# Shaping a minibinder against an SCP2 domain

The target is an SCP2 domain-containing protein from Candidatus Lokiarchaeota: MVDEALKAKLAEKVDEGSLTPADIPDYMALFVQICNENEEVQEEVEGWDRTFQFSIEGSANLWMKIAGGKFSTASGDIPEPDVTLEFDSDTAVGIFSGEIDATQAYMNNELKVIGALPDAVKFRTLTELVRDELEE

The starting binder has 68 residues: RRRRERERLRQEFLERFFEAYEDGDLEGLKEIFEEIFEYLAEGDYTDEDAEFYQELSEEIKERRRELQ

The target site combines a helical patch bearing T103, Q104, Y106 and M107 with a nonpolar one formed by L117, P118 and V121. Nearby loops supply D101, N109, G115 and A116. The binder faces this surface with helices 2 and 3.

All structures and outcomes here are computed, and none is an assay measurement. Each design mutates the parent sequence, the best so far, and is compared with it.

## Design 1: F33N

Binder F33, in helix 2, packs against target T103, Y106 and M107. With asparagine there, the predicted effect is strongly negative, and no reliable complex emerges. A small polar amide probably cannot cover this largely nonpolar patch.

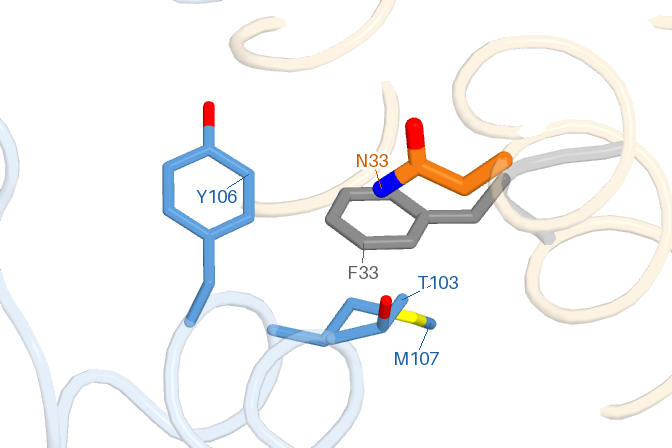
F33N beside target T103, Y106 and M107, with the old side chain gray, the new one orange and target residues blue. Here and below, any dashes link polar atoms that lie close in one sampled model; some don't hold up in repeat predictions, and the text doesn't count them.

## Design 2: F37Q and E58Y

Binder F37, in helix 2, lies against target T103, Y106, L117 and V121, while E58 in helix 3 hydrogen-bonds to Y106. The design underperforms badly in silico, with no dependable placement. Putting an amide amid nonpolar groups may be costly, but E58Y could also contribute.

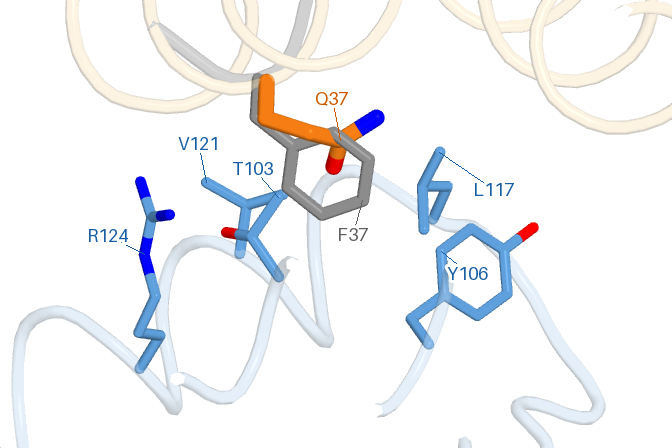
F37Q overlaid on the parent's pose, with target T103, Y106, L117 and V121.

## Design 3: E58P and K61R

Alongside E58's bond to target Y106, binder K61 in helix 3 packs on Y106 and M107 and hydrogen-bonds to N109 and the Y106 backbone. The predicted effect is sharply negative, and the docking is uncertain. Proline may disrupt the helix, obscuring any effect of arginine.

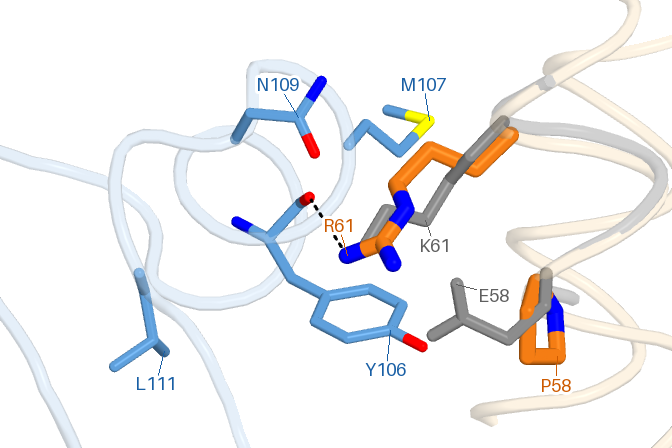
E58P and K61R near target Y106, M107 and N109.

## Design 4: R65A

Binder R65, late in helix 3, only grazes target N109. The predicted effect is neutral, and the parent stays. Alanine makes no lasting contact, suggesting that arginine adds little in this setting.

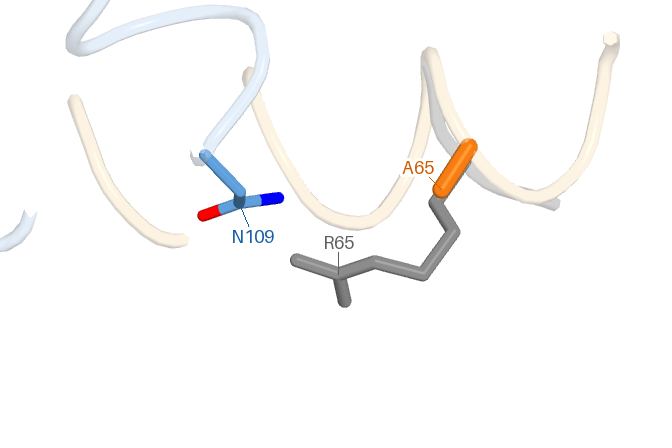
R65A beside target N109.

## Design 5: Q54I

Binder Q54, in helix 3, hydrogen-bonds to the backbone of target G115 and L117 and rests against L117. Isoleucine underperforms by a wide margin in silico, leaving the binder's position unresolved. Its hydrocarbon side chain cannot replace those bonds, a likely cause.

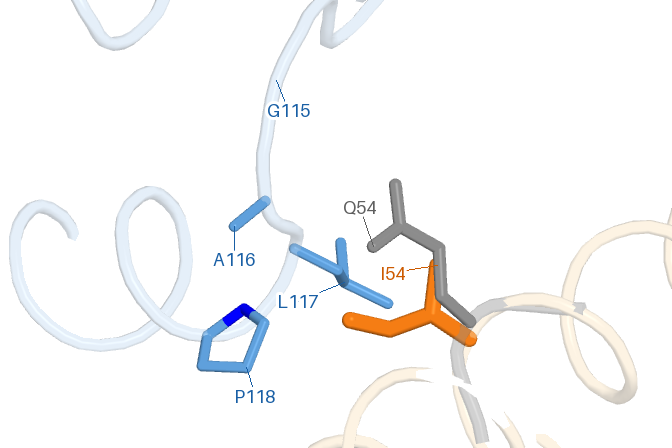
Q54I overlaid on the parent's pose, with target G115, A116 and L117.

## Design 6: Q54W and K61L

These mutations replace the binder residues that bond to target backbone: Q54 at G115 and L117, and K61 at Y106. The predicted effect is heavily negative, without a credible complex. Lost hydrogen bonds or tryptophan's bulk could be responsible.

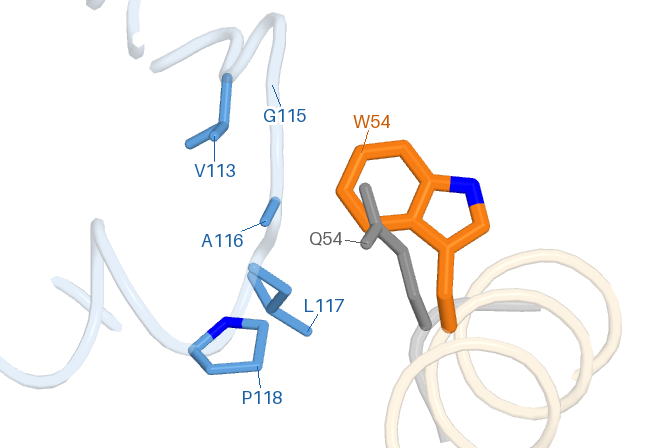
Q54W near target G115, A116, L117 and P118.

## Design 7: F37M

Methionine replaces the binder ring that touches target T103, Y106, L117 and V121. This design outperforms the parent in silico and becomes the new parent sequence. M37 still meets T103, Y106 and L117, though not V121. A flexible nonpolar chain may fit more comfortably, but the contacts alone do not explain the gain.

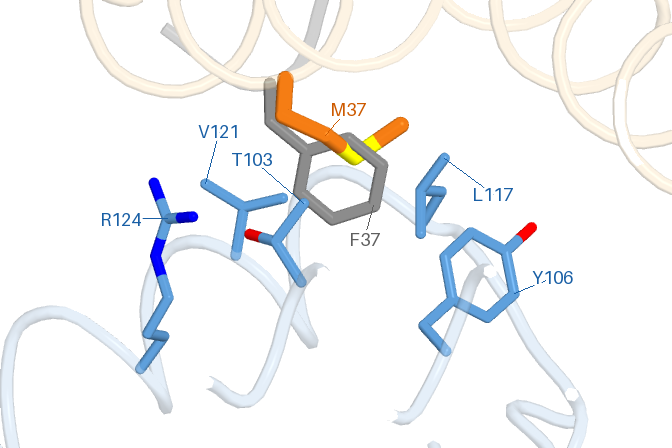
F37M among target T103, Y106, L117 and V121.

## Design 8: K61F

Binder K61 offers both packing and hydrogen bonds around target Y106, M107 and N109. For phenylalanine, the predicted effect is negative. The ring merely brushes Y106 and N109. Elsewhere, binder L40 shifts from target L117 to P118 and Q54 gains A116, while M37 loses Y106 and A50 loses P118. The ring seems to sacrifice lysine's bonds without packing well in return.

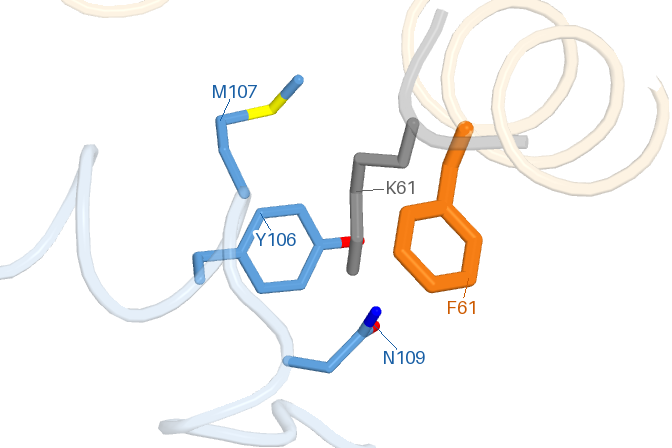
K61F beside target Y106, M107 and N109.

## Design 9: F33Q and E58L

Binder F33 covers target T103, Y106 and M107, and E58 bonds to Y106. Together the mutations underperform severely in silico and yield no trustworthy arrangement. As in design 1, an amide at 33 is a plausible culprit, though it is not tested alone here.

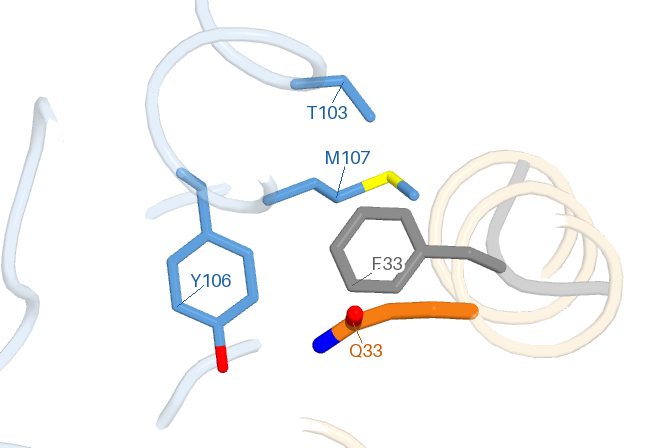
F33Q beside target T103, Y106 and M107.

## Design 10: L40N and R64K

Binder L40 in helix 2 contacts target L117, and R64 in helix 3 leans on M107. The predicted effect is strongly negative, with no settled binding mode. Lysine keeps arginine's charge, so lost nonpolar packing at 40 is the likelier, though unproven, cause.

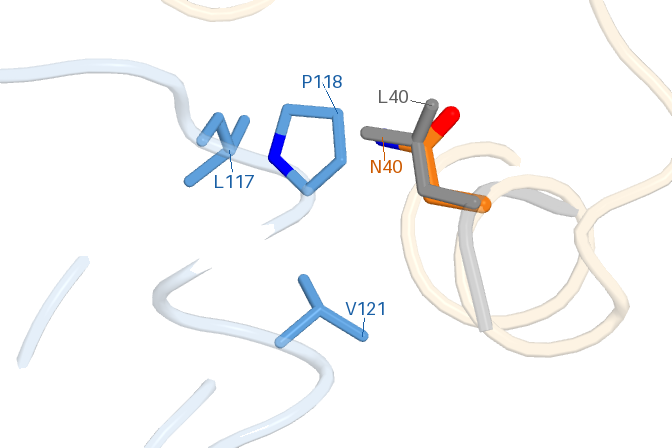
L40N overlaid on the parent's pose, with target L117, P118 and V121.

## Design 11: F33Y and K61P

A hydroxyl is added to the binder ring on target T103, Y106 and M107, and proline replaces the lysine bonded to Y106 and N109. In silico the pair greatly underperforms, and its placement is unreliable. Proline may distort helix 3, so tyrosine cannot be judged separately.

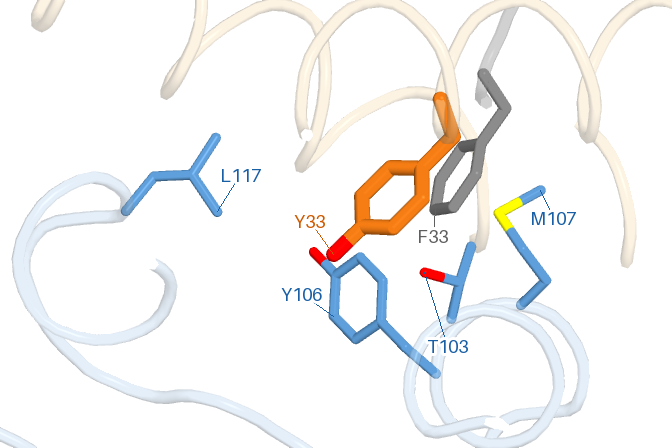
F33Y near target T103, Y106, M107 and L117.

## Design 12: K30Y and Q54W

Binder K30, in helix 2, packs against target M107, while Q54 holds the backbone of G115 and L117. The predicted effect is large and negative, and no convincing complex forms. Losing glutamine's bonds would fit designs 5 and 6, although K30Y's share is unknown.

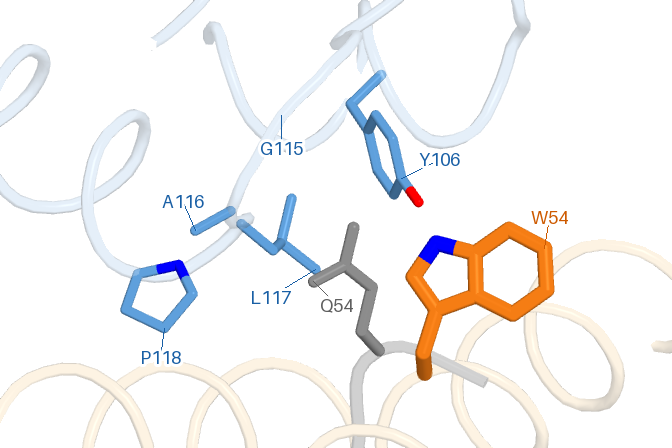
Q54W near target Y106, G115, A116 and L117.

## Design 13: S57Y and K61S

Binder S57, in helix 3, lightly touches target Y106 and L117, a turn from K61's contacts with Y106, M107 and N109. The design underperforms drastically in silico, with its orientation in doubt. Tyrosine may crowd the interface, and serine may be too short to reach the target.

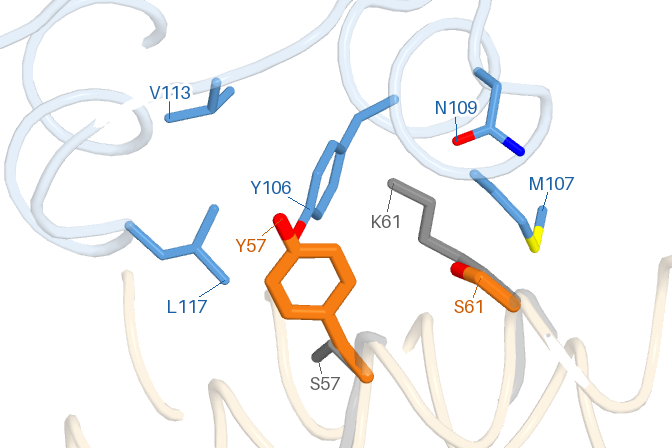
S57Y and K61S overlaid on the parent's pose, with target Y106, M107, N109 and L117.

## Design 14: F33L and E34Y

Binder F33 packs on target T103, Y106 and M107. Its neighbor E34, bonded to Q104 in the starting design, has no persistent contact in the current parent. The predicted effect is strongly positive, and both mutations carry forward.

L33 retains Y106 and M107. Y34 packs against D101 and T103 and hydrogen-bonds to D101 and the Q104 backbone, while binder Q54 gains contact with A116. Tyrosine plausibly extends the interface as leucine preserves its nonpolar center, but neither mutation is isolated.

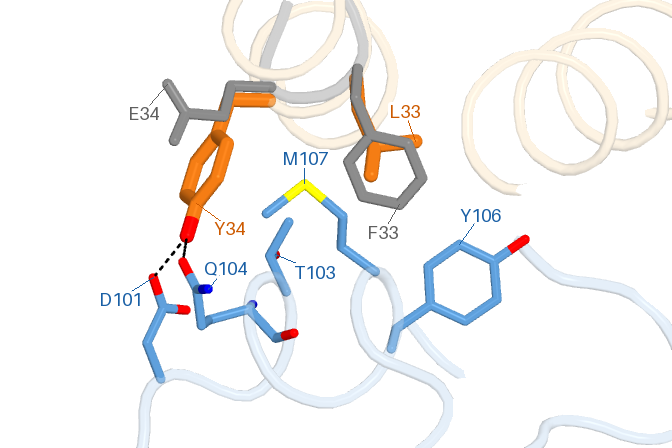
F33L and E34Y with target D101, T103, Q104, Y106 and M107.

## Design 15: Y34D and Q54N

Shorter side chains replace binder Y34, which engages target D101, T103 and Q104, and Q54, which engages G115, A116 and L117. The result underperforms by far in silico and lacks a well-defined pose. Aspartate may repel D101, and asparagine may fall short of the backbone.

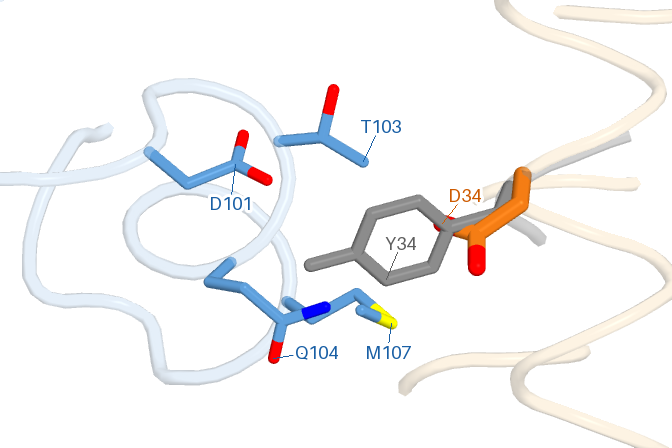
Y34D near target D101, T103, Q104 and M107.

## Design 16: K61M

Methionine replaces the binder lysine that packs on target Y106 and M107 and bonds to Y106 and N109. The predicted effect is negative. M61 keeps the packing but not the hydrogen bonds. The Y34 bond to target Q104, the E58 bond to Y106 and the L40 contact with L117 also disappear. Similar length apparently does not make up for the missing amino group.

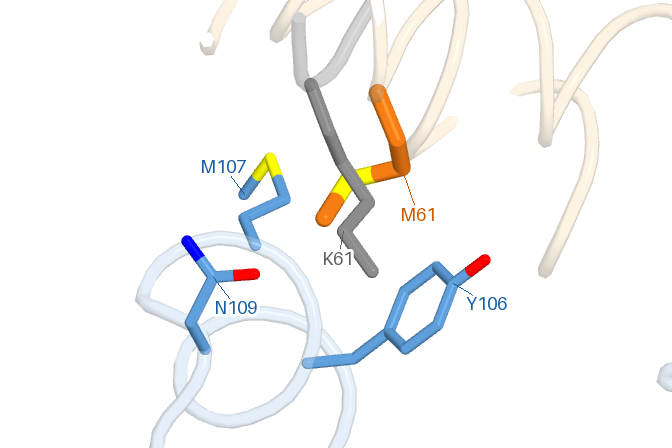
K61M beside target Y106, M107 and N109.

## Design 17: L40F and K61V

Binder L40 touches target L117, and K61 spans Y106, M107 and N109. The pair outperforms the parent in silico and is carried forward.

F40 reaches L117, P118 and V121, while V61 touches only Y106. Binder L33 gains T103 and R65 now hydrogen-bonds to N109, though E58 loses its bond to Y106. Broader packing by F40 may outweigh the loss of lysine's bonds, or compact valine may let the helix settle differently. Their contributions cannot be separated.

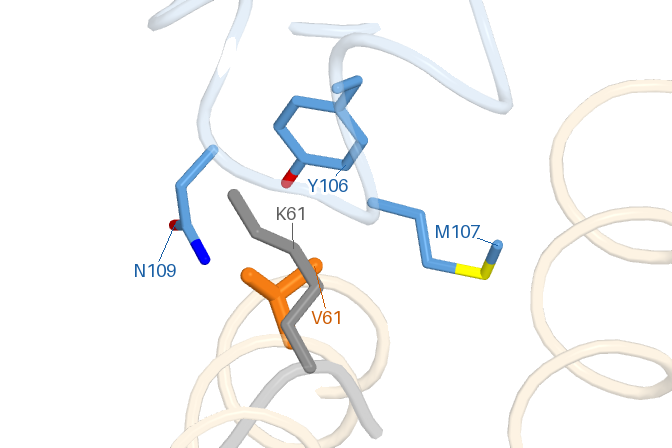
K61V beside target Y106, M107 and N109.

## Design 18: Y45F

Binder Y45, in the loop between helices 2 and 3, rests on target P118. Without its hydroxyl, the design performs about the same in silico, and the parent is retained. F45 still meets P118, suggesting that the ring supplies the contact. The R65 bond to target N109 is lost at no evident cost.

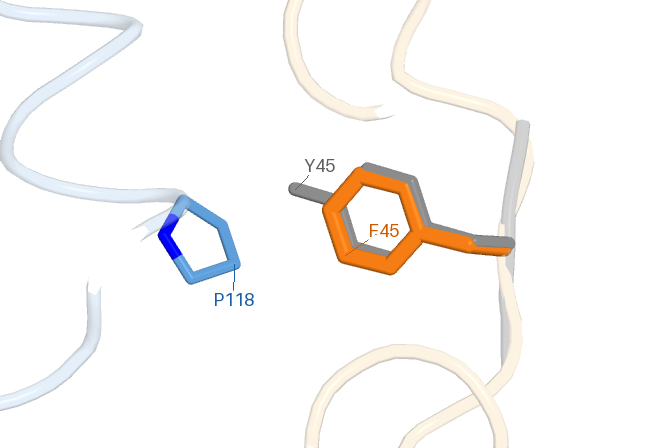
Y45F beside target P118.

## What the target wants from a binder

Design 17 is the best overall, combining F33L, E34Y, F37M, L40F and K61V. It far outperforms the starting binder in silico, with a confidently predicted interface.

Its sequence is: RRRRERERLRQEFLERFFEAYEDGDLEGLKEILYEIMEYFAEGDYTDEDAEFYQELSEEIVERRRELQ

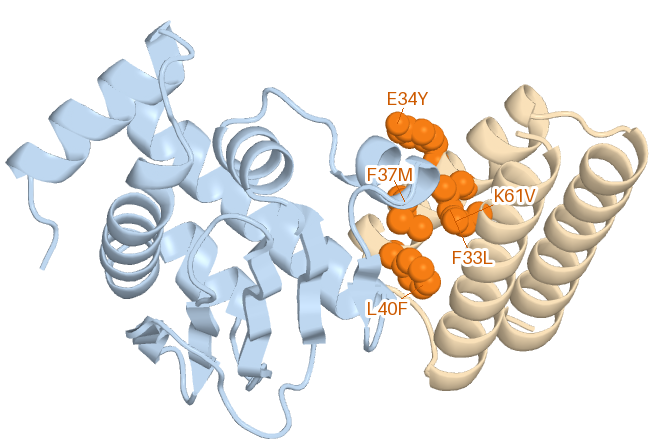
The final complex, with the target pale blue, the binder pale orange and side chains that differ from the start as orange spheres.

The predictions favor a nonpolar stripe along binder helix 2: leucine at 33 against target T103, Y106 and M107, methionine at 37 against T103 and L117, and phenylalanine at 40 across L117, P118 and V121. At the edges, they favor tyrosine at 34, which both packs and hydrogen-bonds at target D101, and an aromatic ring at 45 over P118.

On helix 3, they favor glutamine at 54 to bond with the target backbone at G115 and L117. Position 61 depends on context: lysine outperforms phenylalanine and methionine in silico, while valine is accepted alongside F40. Binder K30 and R64 add packing on target M107, and the R65 bond to N109 appears dispensable.

The predictions argue against replacing Q54 or placing a polar amide at 33. On the weaker evidence of paired mutations, they also discourage amides at 37 and 40, aspartate at 34, bulk at 57 and proline within helix 3.